# A helical minibinder against a nucleoside triphosphate pyrophosphohydrolase

The surface covered by the binder was largely helical, with aliphatic and aromatic side chains bordered by charged ones. It belonged to a nucleoside triphosphate pyrophosphohydrolase from a Gammaproteobacteria bacterium, and the 93-residue minibinder laid three helices against it. All structures and outcomes here were predicted computationally, and binding was never measured.

Target: MKTNDQEHIDSELGDLLFAVANLSRFRKRESAELLLARATKKFKRRFAFIEKKLAEQNRVPEKCTLEELDALWNEAKKQESHSK

Starting binder: SERAELLLLFISFAIEFARYLESRGGDGDDDDIEDLLEFVASVLLFANGDASLRRQRIWFRMAGRRIASRHPDASDVVKRGDEYIEELDRLLS

Each trial introduced mutations into the best binder so far, called the template, and was compared with it.

1. Ile11→Arg and Ala18→Phe changed helix 1, where Ile11 lay against target Glu12, Leu13 and Leu16, and Ala18 grazed target Ala19 and Leu23. The pair was predicted to diminish binding and was dropped. No reliable complex emerged. A charge among leucines or a ring in an alanine's space could each have been responsible.

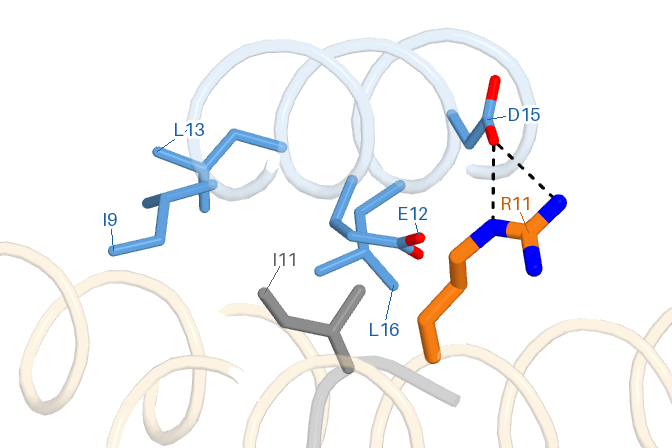
Ile11→Arg beside target Ile9, Glu12, Leu13, Asp15 and Leu16, with the old side chain gray, the new one orange and target residues blue. Dashes in these pictures mark polar contacts in a single prediction; the description keeps to bonds found in a majority of the models.

2. Leu7→Ile altered a contact with target Ile9, while Asp31→Ser replaced a residue with no consistent partner. The effect was predicted to be neutral, and the template stayed. Ile7 still met target Ile9, suggesting that either isomer could serve.

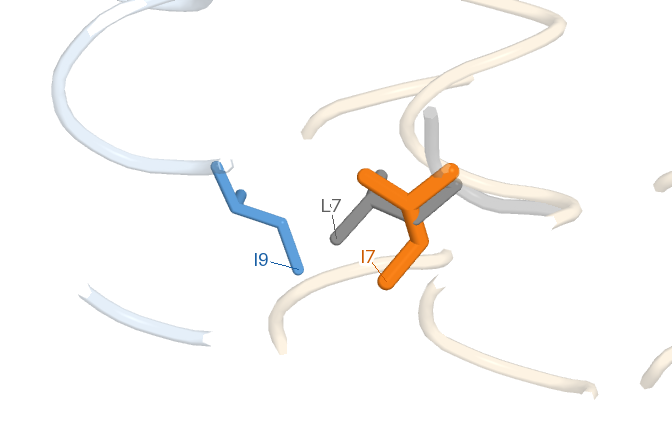
Leu7→Ile next to target Ile9.

3. Leu7→Arg and Leu8→Phe replaced neighbours that both touched target Ile9, with Leu8 also reaching target His8 and Glu12. This variant was expected to be a weaker binder and was discarded. Its placement was too uncertain to read contacts, although arginine seemed a poor partner for isoleucine.

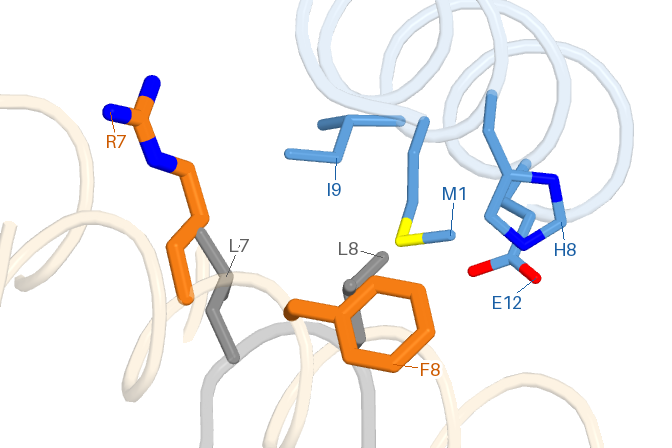
Leu7→Arg and Leu8→Phe with target Met1, His8, Ile9 and Glu12.

4. Glu22→Gln changed a residue hydrogen-bonded to target Asn22, and Arg54→Lys one salt-bridged to target Glu62. Predicted binding was essentially unchanged, so neither was kept. Gln22 rested on target Leu23, and Lys54 touched target Glu62 without the bridge. Neither original polar interaction appeared indispensable.

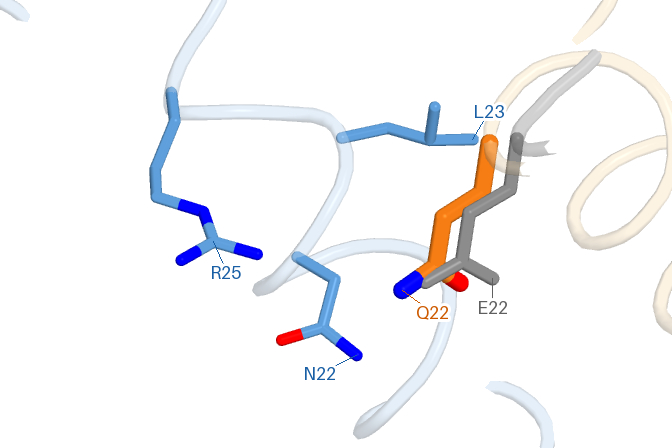
Glu22→Gln near target Asn22, Leu23 and Arg25.

5. Ala14→Glu came with Glu34→Arg. Ala14 sat on target Leu16, and Glu34, in helix 2, formed salt bridges with target Lys42 and Arg46. The combination was predicted to be deleterious and was rejected. No dependable binding mode was found. Burial of a carboxylate and repulsion between positive charges were both plausible causes.

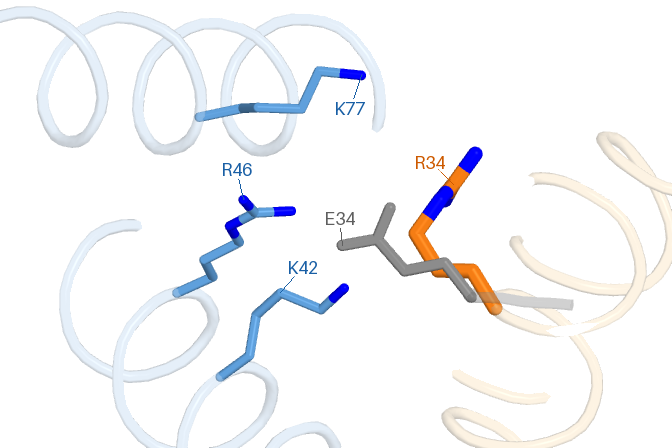
Glu34→Arg with target Lys42, Arg46 and Lys77.

6. Gly26→Asp altered a loop residue that brushed target Phe26, and Asp30→Ala replaced the salt-bridge partner of target Arg27. Together they were predicted to be neutral, leaving the template in place. Asp26 found no regular partner and Ala30 only skimmed target Arg27, so that bridge probably contributed little.

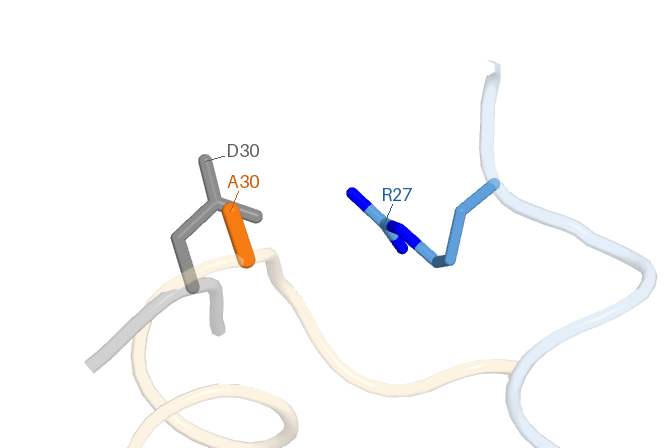
Ala replacing Asp30 beside target Arg27.

7. Arg61→Glu and Met62→Thr fell in helix 3, where Arg61 leaned on target Leu66 and Met62 on target Leu69 and Trp73. The variant was expected to bind about as well and was not adopted. Glu61 kept its predecessor's contact, Thr62 merely grazed target Leu66 and Asp70, and binder Trp59 left target Phe47. This region seemed tolerant.

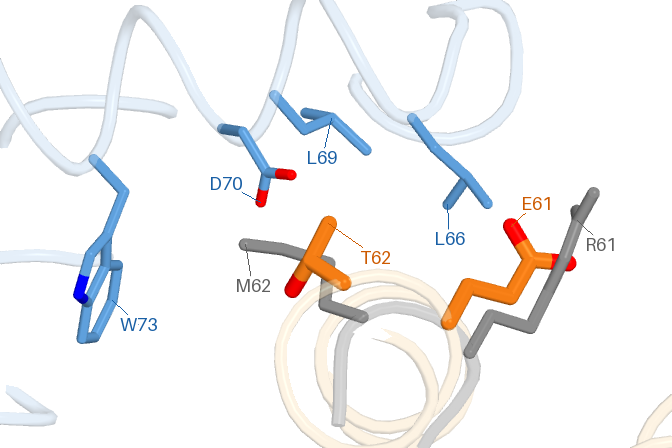
Arg61→Glu and Met62→Thr among target Leu66, Leu69, Asp70 and Trp73.

8. Ala41→Gly removed a methyl lying against target Ala39 and Thr40, while Ala63→Leu enlarged a residue without a consistent target contact. The pair was predicted to boost binding and entered the template. Gly41 lightly touched target Leu36 and Thr40, and Leu63 still had no partner. Binder Glu38 gained contact with target Ala39 and Lys42, and binder Arg54 bridged to target Glu51, though binder Trp59 lost target Phe47. Helix 2 may have settled closer, but neither mutation was tested alone.

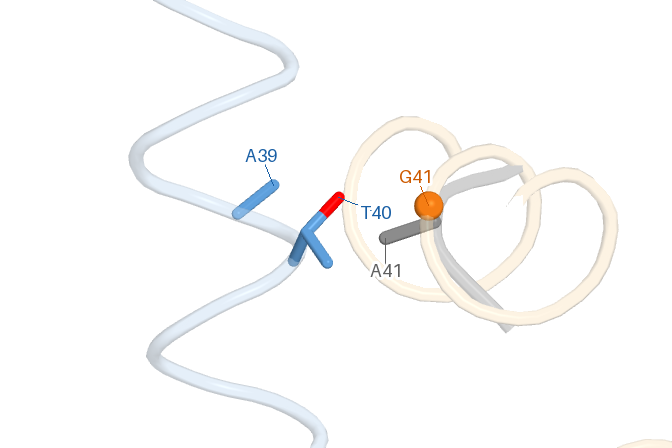
Ala41→Gly opposite target Ala39 and Thr40.

9. Leu37→Trp was paired with Arg54→Phe. Leu37 loosely touched target Val20, Leu35, Leu36 and Ala39; Arg54 lay on target Pro61 and bridged to Glu51 and Glu62. A weaker binder was expected, and the template stood. Trp37 nestled against target Val20, Ala32, Leu35 and Leu36 and hydrogen-bonded to Ser24, but binder Val40 lost target Val20 and Leu36. Phe54 stayed on target Pro61 and Glu62. Displaced packing or the missing salt bridges may have outweighed the gains.

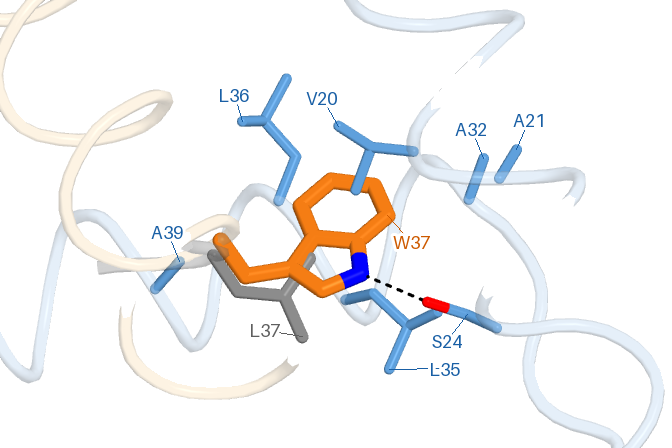
Leu37→Trp amid target Val20, Ala21, Ser24, Ala32, Leu35, Leu36 and Ala39.

10. Ile33→Ser changed a residue covering target Leu23 and Arg27, and Leu45→Ile one against target Thr40 and Lys44. They were predicted to diminish binding and were set aside. Ser33 retained only target Arg27, whereas Ile45 added target Phe43. The contacts gained by binder Glu38 and Arg54 in trial 8 disappeared. Uncovering target Leu23 or shifting helix 2 might have been the cost.

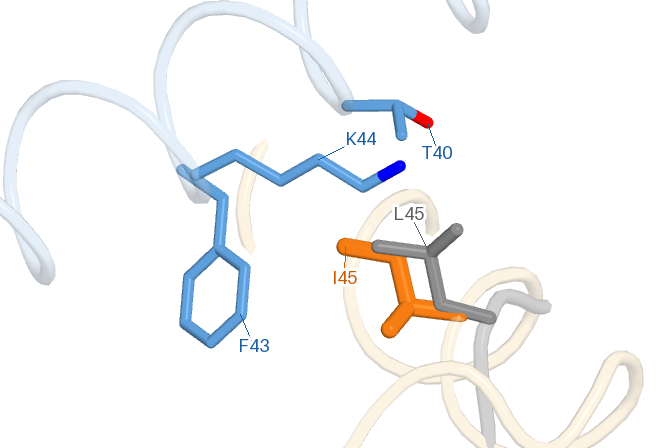
Leu45→Ile with target Thr40, Phe43 and Lys44.

11. Leu7→Met, at the contact with target Ile9, accompanied Arg66→Asp. Arg66 bridged to target Asp70 and hydrogen-bonded to Asn74, close to the like charge of target Lys77. The pair was predicted to be strongly deleterious and was dropped. The binder could not be placed reliably. An acid facing target Asp70 seemed a likelier cause than the conservative methionine.

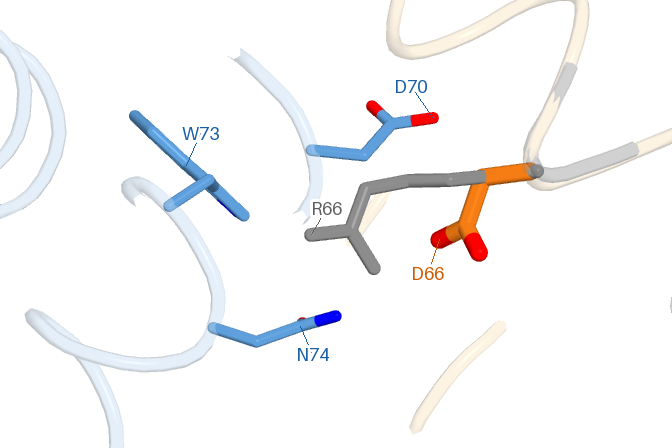
Arg66→Asp near target Asp70, Trp73 and Asn74.

12. Leu7→Asn and Arg66→Ser put uncharged polar residues at those same sites, opposite target Ile9 and Asp70. The result was expected to be a weaker binder and was not retained. Neither new side chain engaged the target consistently. Binder Ile11 also lost target Leu16, and binder Glu34 its bridge to target Arg46, suggesting a wider loosening.

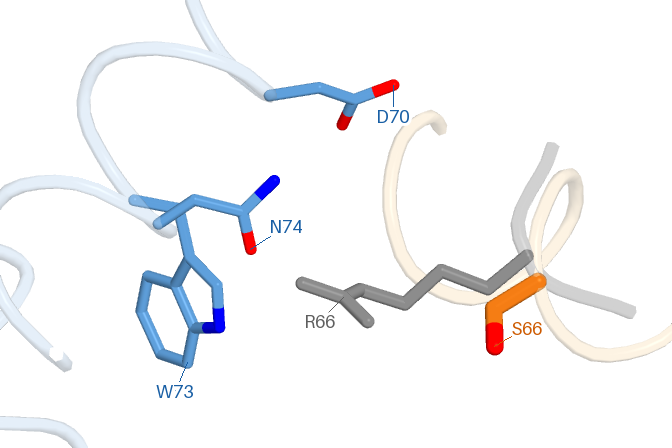
Arg66→Ser near target Asp70, Trp73 and Asn74.

13. Ile15→Met replaced a residue on target Asp15 and Leu16, and Val43→Ile one with no regular target partner. These were predicted to be beneficial and were carried forward. Met15 kept those contacts and reached target Ala19, while Ile43 brushed target Leu16. Binder Leu36 and Leu44 picked up target Val20 and Leu13, respectively, although binder Glu38 and Val40 lost some packing. The longer side chains may together have filled this hydrophobic stretch better.

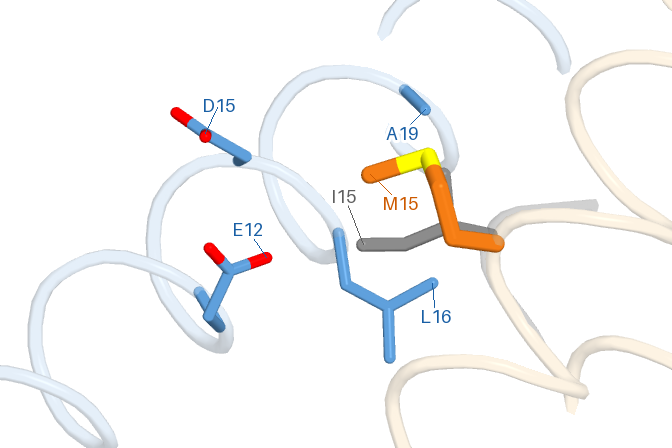
Ile15→Met alongside target Glu12, Asp15, Leu16 and Ala19.

14. Ser42→Arg and Leu45→Phe changed residues that shared target Phe43, with Leu45 also touching target Thr40 and Lys44. They were predicted to diminish binding sharply and were rejected. Arg42 still met target Phe43, but Phe45 held only target Lys44. Salt bridges from binder Glu34 to target Arg46 and binder Arg54 to target Glu62 broke. The added bulk probably disturbed the seating of helix 2.

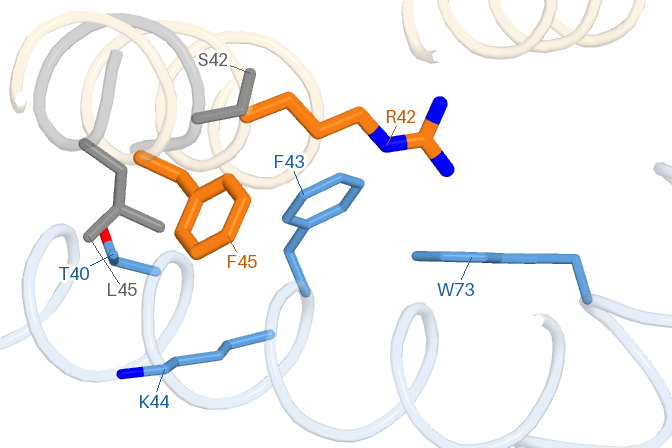
Ser42→Arg and Leu45→Phe with target Thr40, Phe43, Lys44 and Trp73.

15. Glu22→Leu and Glu38→Leu exchanged acids for aliphatic residues. Glu22 by then rested on target Leu23, while Glu38 touched target Ala39 and bridged to Arg46. The variant was expected to be a stronger binder and became the template. Leu22 remained on target Leu23, and Leu38 fitted among target Ala39, Lys42, Phe43 and Trp73. Binder Asp31 and Glu34 gained bridges to target Lys77. Packing against the aromatics plausibly repaid the lost ion pair, though Leu22 may have contributed.

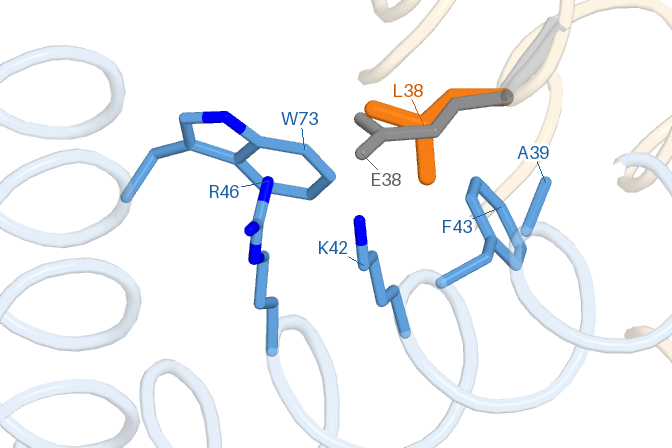
Glu38→Leu with target Ala39, Lys42, Phe43, Arg46 and Trp73.

16. Leu38→Ala shortened the side chain among target Ala39, Lys42, Phe43 and Trp73, and Trp59→Tyr changed the ring against target Phe43, Phe47 and Trp73. The pair was predicted to be deleterious and was not kept. Ala38 scarcely reached the target, and Tyr59 lost target Phe47. The smaller residues probably left the aromatic patch underfilled.

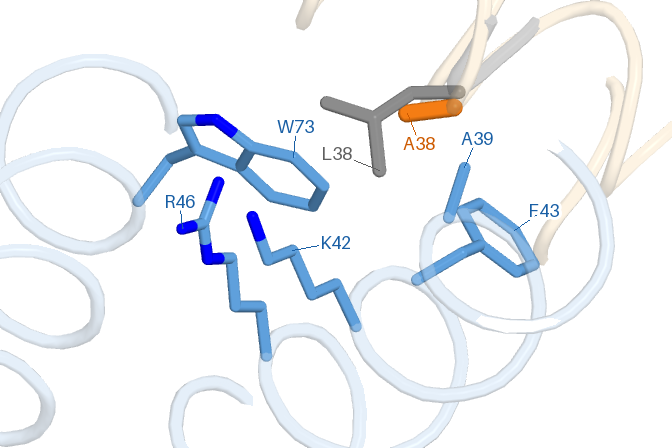
Leu38→Ala with target Ala39, Lys42, Phe43, Arg46 and Trp73.

The best design came from trial 15 and carried Ile15→Met, Glu22→Leu, Glu38→Leu, Ala41→Gly, Val43→Ile and Ala63→Leu. It was expected to be a far stronger binder than the starting design, and its interface was modelled with confidence.

Final binder: SERAELLLLFISFAMEFARYLLSRGGDGDDDDIEDLLLFVGSILLFANGDASLRRQRIWFRMLGRRIASRHPDASDVVKRGDEYIEELDRLLS

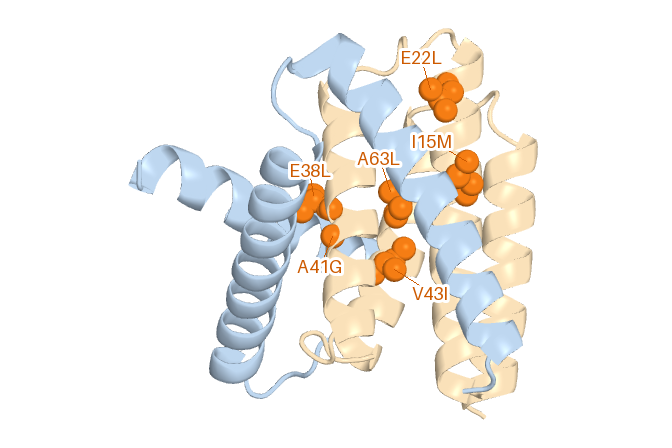
The final complex, with the target pale blue, the binder pale orange and side chains that differ from the start as orange spheres.

For this target, the predictions favored a nonpolar face on helix 1, with binder Leu7 (or isoleucine), Leu8, Ile11, Ala14, Met15 and Leu22 following the target from Ile9 to Leu23. Around target Phe43, Phe47 and Trp73, they favored substantial hydrophobic residues at binder Leu38, Leu45 and Trp59, with small ones at 41 and 42. Complementary charges bordered this core: binder Glu34 faced target Lys42, Arg46 and Lys77, and binder Arg54 and Arg66 faced target Glu62 and Asp70, respectively.

Because mutations came in pairs, individual preferences remained inferences. The binder changes that the predictions disfavored were charge at positions 7, 11 or 14, charge reversal at 34, loss of arginine at 66, extra bulk at 37, 42 or 45, and smaller side chains at 33, 38 or 59.